# Designing a minibinder against a bacterial ATPase

The binder covers a mixed surface on a bacterial ATPase. A helical stretch offers valine and phenylalanine among acidic side chains, while neighbouring strands and loops add aromatic rings, prolines and polar groups. The binder is a 94-residue helical protein that lays helix 1 across this surface, supported by helices 2 and 4.

Target sequence, possibly one domain of the protein: MKAEVSVVGKEIIGIKTFDAPRELVWDAWTDPKHVAIWWGPNGFTNTIHEMSVKPGGIWRFIMHGPDGVDYPNRIEFIEVVKPEKLVYDHGDDSNPKQFHVTVLFEEEGSKTKLTMRSRFPSEEDVKNVADFALDGLRETLGRLENFLGKK

Starting binder sequence: KKYTKMEKFMLAMILLMVILAVRMFMETGDKKGAIKKVKSLIKMIKKLDPELAKEVKKLLKEMKKISSNDPNAKEKLEKIIKEINKLFEKVKEN

Structure prediction before any mutation:
Amino acid sequence: MKAEVSVVGKEIIGIKTFDAPRELVWDAWTDPKHVAIWWGPNGFTNTIHEMSVKPGGIWRFIMHGPDGVDYPNRIEFIEVVKPEKLVYDHGDDSNPKQFHVTVLFEEEGSKTKLTMRSRFPSEEDVKNVADFALDGLRETLGRLENFLGKK
Amino acid sequence: KKYTKMEKFMLAMILLMVILAVRMFMETGDKKGAIKKVKSLIKMIKKLDPELAKEVKKLLKEMKKISSNDPNAKEKLEKIIKEINKLFEKVKEN
Repeated sequence: MKAEVSVVGKEIIGIKTFDAPRELVWDAWTDPKHVAIWWGPNGFTNTIHEMSVKPGGIWRFIMHGPDGVDYPNRIEFIEVVKPEKLVYDHGDDSNPKQFHVTVLFEEEGSKTKLTMRSRFPSEEDVKNVADFALDGLRETLGRLENFLGKK
Repeated sequence: KKYTKMEKFMLAMILLMVILAVRMFMETGDKKGAIKKVKSLIKMIKKLDPELAKEVKKLLKEMKKISSNDPNAKEKLEKIIKEINKLFEKVKEN
């Protein structure tokens, strides 16, 4: 099923059901060898410098854009409730709290319903990028689906 | 200049990161950190659109004039954010 993506206030929300149990979807999100493969919109690749999936742990990585531009990233995990919930701040080393993310992994039979909520500081900030960000989120969740289908 | 769909996406995301760096200055008072971040973002914009990079550089120069101790710093920084929002419209229209 295609991802459902929307803007609600300050949040960009993605919902997708994956044909995989929560443990596999969780592993795809939390193992650096796996997440490096699927993370980001179409055309992006990743270099992961560190990834410690625990409260206070840091995931530091570079997203390499198809434009030839590198985007350094830093995620600080706040909550890690395996295999059902991640909460983290996303930014970079110079501006570490750009947006706040909650990811929920819910069982639906043998499948997983994933909900990703990304909260920004202002509705205006979201409105400015909405069309692009929604497309990017749809692509990213589609890449996760492709990754899971190849496992 | 006419942008591909991917260039519009990248420029829009980079402009958002400029706004978020200005908000970091406004919220925390970290002027030096914000300047450093916006300078790096200008270099990224320059790879895609050198003329847009010049426009953001003008806004960086205005931000440098704002003291972190200025009682009107928030209002002045919000004005800079409004100018960046106008640049989003240029990106969307091209």

All structures and binding effects here come from computation, not experiment. Each round makes substitutions in the current lead, the best binder so far, and is compared with it.

## Around the target's N95 loop and D125

Round 1 makes A21Y/R23N in helix 1, and predicted affinity drops sharply. Binder A21 only grazes target N95, whereas tyrosine rests against S94 and N95 and hydrogen-bonds to D92. Binder R23, however, lies against target P121 and forms a salt bridge with D125, and the shorter, neutral asparagine hardly reaches that aspartate. Binder L20 and K92 also lose hydrogen bonds, though K5 gains a salt bridge to target E139. The missing arginine is a plausible cause, but the tyrosine's bulk may contribute.

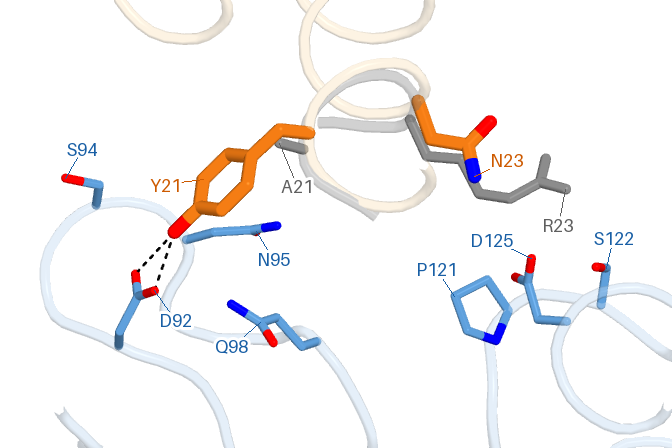
A21Y/R23N near target D92, S94, N95, P121 and D125, with old side chains gray, new ones orange and target residues blue. Dashes in these pictures mark polar contacts in a single prediction; the text follows the consensus of the predictions, so the two can differ.

After I19L/L20F in round 2, the binder is predicted to hold on about as tightly as the current lead, which stays in place. Either side chain at binder position 19 just brushes target D125 and N128. Phenylalanine at 20 keeps leucine's contacts with target Q98 and P121 but loses the backbone hydrogen bond to N95. Elsewhere, gains such as a salt bridge from binder K5 to target D135 may offset lost contacts with target V129 and P121.

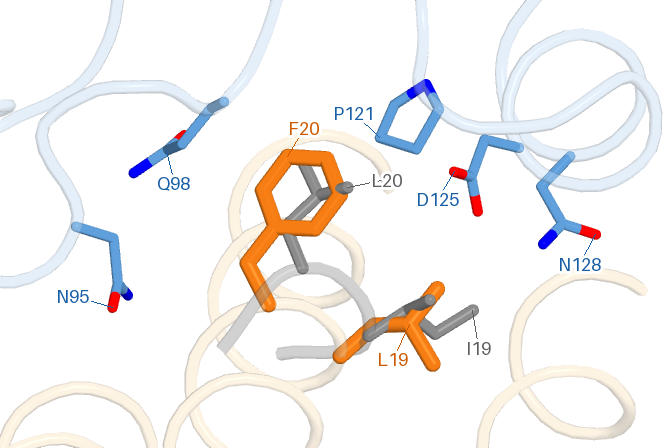
I19L/L20F beside target N95, Q98, P121, D125 and N128.

In round 3, A21V/K37T, spanning helices 1 and 2, weakens modelled binding. Valine, like alanine, makes little contact with target N95. Threonine keeps binder K37's contact with target S94, but it is short and uncharged, and the salt bridge to D92 disappears. That loss is the likelier explanation.

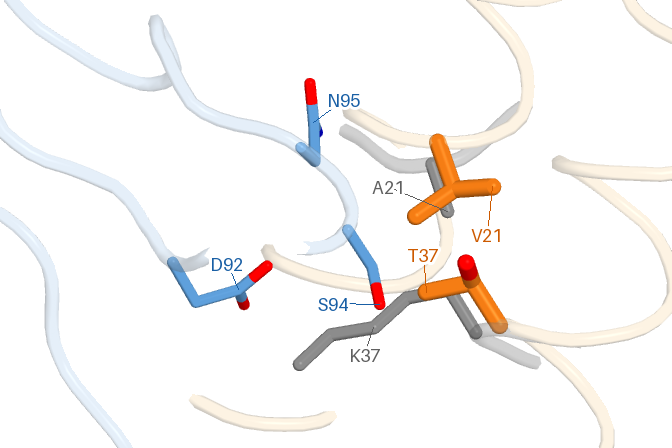
A21V/K37T with target D92, S94 and N95.

## Along the target's helical stretch and nearby loops

Round 4 tests N85K/F88A in helix 4; computed binding is greatly diminished. In the current lead, binder N85 hydrogen-bonds to target E124 and N128, and binder F88 leans on target N128 and V129. The variant cannot be placed reliably on the target, so its contacts are unknown. Replacing the amide and the large ring together may deprive helix 4 of its footing.

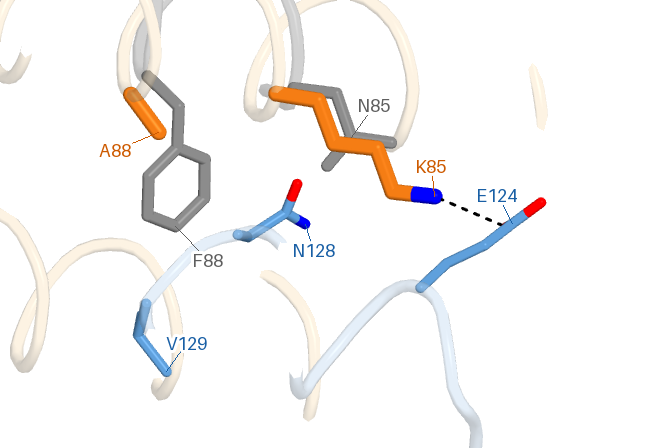
N85K/F88A with target E124, N128 and V129.

In round 5, M13I/I19M appears to leave the modelled binder worse at binding. Binder M13 reaches from helix 1 to target V129, while the shorter, branched isoleucine finds no lasting contact. Position 19 remains peripheral, so lost reach at 13 is the more probable cause. Binder R23 also trades its contact with target P121 for a salt bridge to E124.

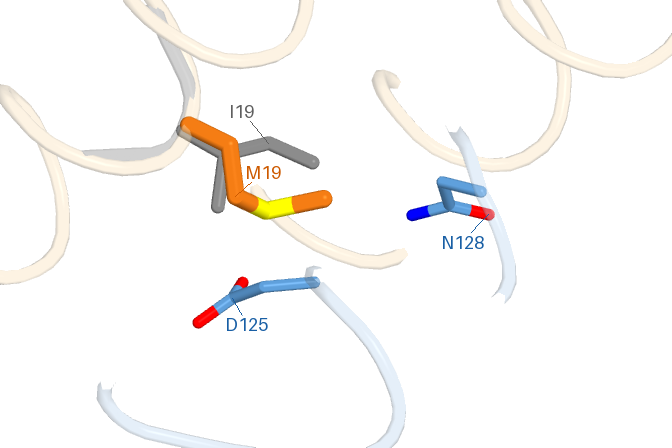
I19M near target D125 and N128.

Round 6 introduces M24D/N85D, and predicted affinity goes down. Aspartate at binder position 24 gives up methionine's contact with target N95. Aspartate at 85 still hydrogen-bonds to target N128, but puts a negative charge beside E124, formerly a hydrogen-bond partner. Repulsion there is a reasonable suspect, although contacts also shift along helix 1.

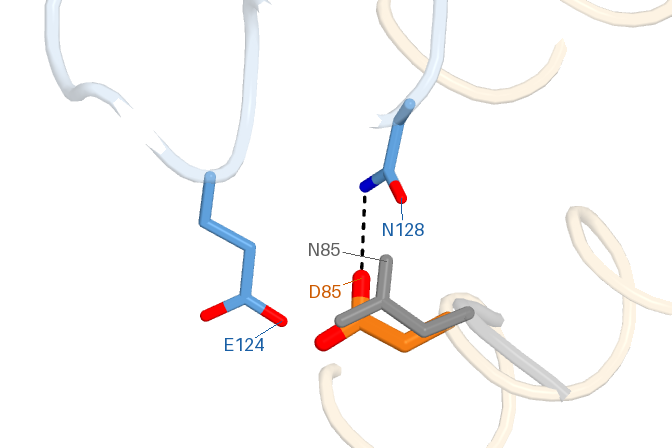
N85D beside target E124 and N128.

After R23L/F88Y in round 7, the binder is expected to hold on far more loosely than the current lead. No dependable bound arrangement emerges. Leucine cannot reproduce binder R23's salt bridge to target D125, and tyrosine's hydroxyl may fit poorly where binder F88 meets target N128 and V129. Either could be responsible.

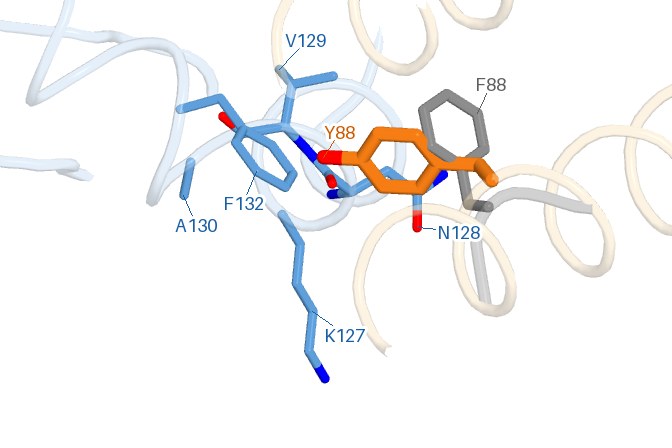
F88Y, with the variant overlaid on the earlier design's pose, near target N128, V129 and F132.

In round 8, the helix 1 pair F9V/L16E weakens predicted binding. Binder F9 spans target P41, F44 and F132, of which valine reaches only F132. Binder L16 sits against target F120, D125 and V129. Glutamate there gains a hydrogen bond to target N128, but loses F120 and brings like charge close to D125. Reduced hydrophobic contact and repulsion probably both matter.

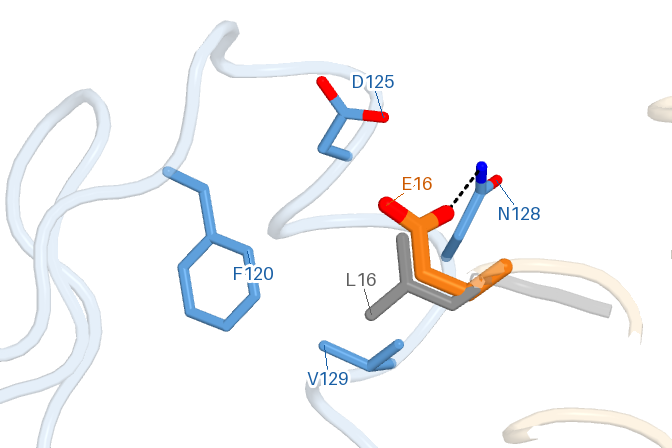
L16E among target F120, D125, N128 and V129.

Round 9 tests R23H/K92R; modelled binding is diminished. Histidine keeps the contact with target P121, but offers D125 a hydrogen bond in place of a salt bridge. Arginine in helix 4 retains binder K92's contact with target F132 and its hydrogen bond to the N128 backbone, and adds a salt bridge to D131. Every variant lacking binder R23 fares worse, suggesting that its charge matters, though it is never changed alone.

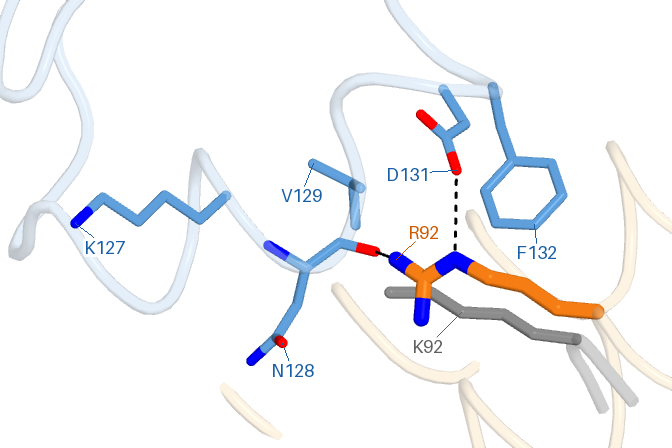
K92R near target N128, D131 and F132.

## At target D92 and S94

In round 10, M24N/K37H appears to leave the modelled binder no better or worse, so the starting design remains the current lead. Asparagine preserves binder M24's contact with target N95. Histidine at 37 replaces the salt bridge to target D92 with a hydrogen bond and touches both S94 and N95. Taken with round 3, this suggests that a polar link to D92 is useful but need not be ionic.

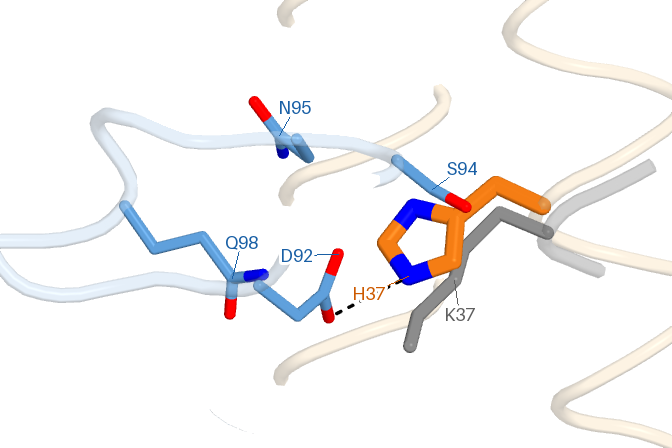
K37H beside target D92, S94, N95 and Q98.

## Over target V129 and F132

Round 11 makes E7M/A12V in helix 1, and predicted affinity goes up. Neither residue at binder position 7 engages the target consistently. Binder A12 touches only target F132, whereas valine's extra methyl groups reach V129 as well. Fuller coverage of this hydrophobic patch is the likely benefit, though an indirect effect of E7M is possible. Both substitutions are carried forward in the new lead.

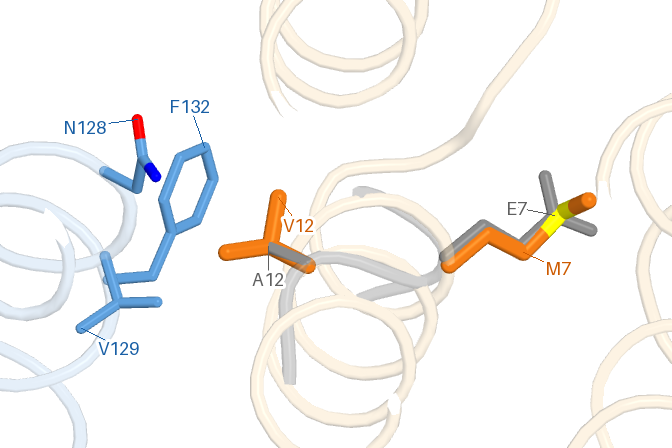
E7M/A12V with target N128, V129 and F132.

After L16K/L48W in round 12, the predicted hold is far looser than the current lead's, and the variant has no trustworthy placement. Lysine puts a charge where binder L16 meets target F120 and V129, while tryptophan adds bulk where binder L48, in helix 2, meets target V69. With round 8, this hints that position 16 suits neither charge, despite nearby target D125, but crowding by tryptophan could also explain the result.

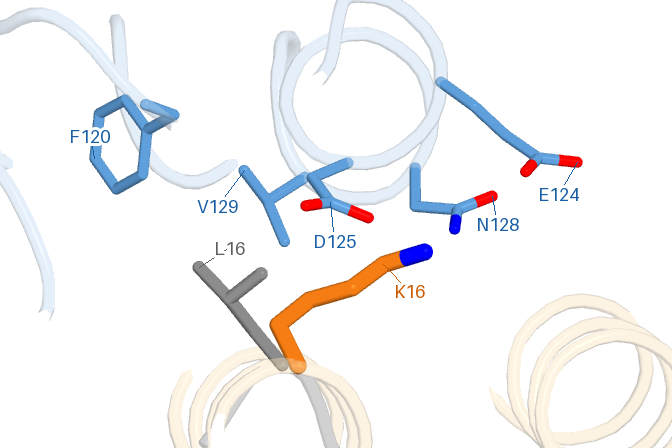
L16K, with the variant overlaid on the earlier design's pose, near target F120, D125 and V129.

In round 13, V12T/K92D, in helices 1 and 4, weakens computed binding. Threonine keeps valine's contacts with target V129 and F132 but brings a hydroxyl to that nonpolar patch. Aspartate loses binder K92's hydrogen bond to the target N128 backbone and only skims F132. Both changes may carry a cost.

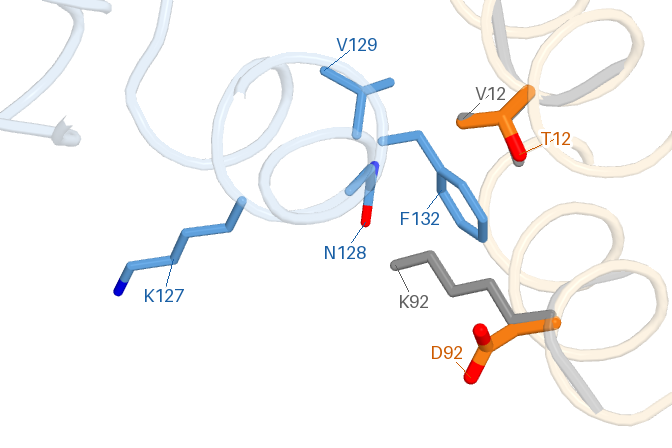
V12T/K92D near target N128, V129 and F132.

## Around target Y71 and across to D135

Round 14 tests K5R/M10E in helix 1; predicted binding is enhanced. Binder K5 scarcely reaches target D135, whereas arginine forms a salt bridge with it and lies against F132. Binder M10 touches target G65, P66, D67, V69 and Y71. Glutamate instead sits against target F44, D67 and Y71 and hydrogen-bonds to Y71, while binder M6 gains contact with target F44. Together, these gains seem to outweigh the like charge now near target D67. This variant becomes the current lead.

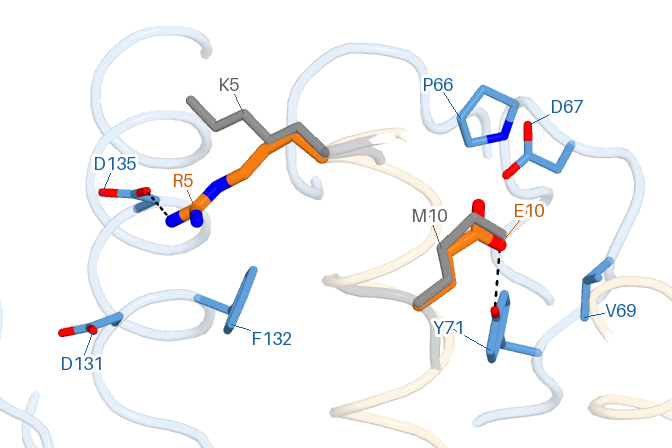
K5R/M10E with target D67, Y71, F132 and D135.

In round 15, E10Q/K47R appears to make no real difference to modelled binding and is not kept. Glutamine retains the hydrogen bond to target Y71 and adds one to D67, removing the like-charge pairing. Arginine in helix 2 stays against target V69 and hydrogen-bonds to the G68 backbone. The contacts do not explain why these additions bring no gain.

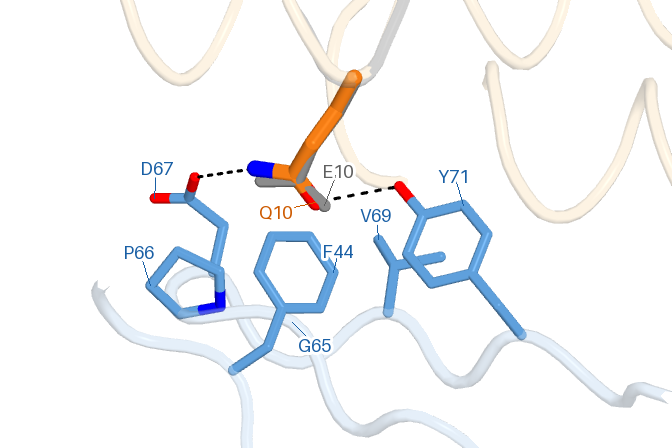
E10Q among target F44, D67, V69 and Y71.

Round 16 makes M24A/M44G, and predicted affinity stays about the same, leaving the current lead unchanged. Alanine keeps only a trace of binder M24's contact with target N95. Glycine in helix 2 gives up binder M44's contact with target Y71 and most of that with V69. Both methionines seem dispensable, though new contacts from binder K47 and K92 may compensate.

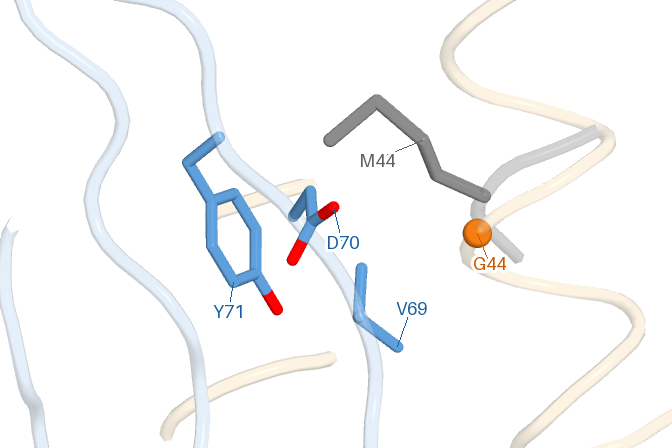
M44G beside target V69, D70 and Y71.

## The whole interface

The best design comes from round 14 and carries K5R/E7M/M10E/A12V. It is predicted to bind far better than the starting design, with a confidently modelled interface.

Final binder sequence: KKYTRMMKFELVMILLMVILAVRMFMETGDKKGAIKKVKSLIKMIKKLDPELAKEVKKLLKEMKKISSNDPNAKEKLEKIIKEINKLFEKVKEN

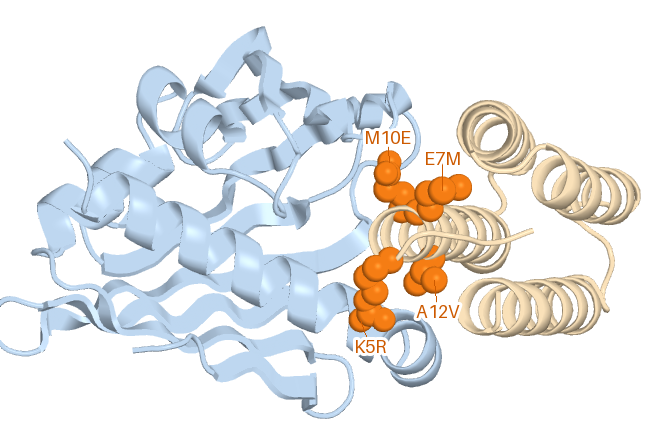
The final complex, with the target pale blue, the binder pale orange and the K5R/E7M/M10E/A12V side chains as orange spheres.

The predictions favor a binder whose helix 1 carries a hydrophobic core with polar groups around it, although paired substitutions make each assignment an inference. Binder F9, V12, M13 and L16 supply an aromatic ring and nonpolar side chains to cover target F44, F120, V129 and F132. Arginines at binder positions 5 and 23 pair with the target's acids, the first with D135 and the second with E124 and D125. Glutamate or glutamine at binder position 10 hydrogen-bonds to target Y71.

On the supporting helices, the predictions favor lysine or histidine at binder position 37 to reach target D92, and keeping binder N85, F88 and K92 around target N128. Binder positions 19, 20, 24, 44 and 47 tolerate at least some change. The substitutions to avoid, on these predictions, are those that shorten the reach of binder positions 9 or 13, put a charge at 16 or 85, or remove the arginine at 23.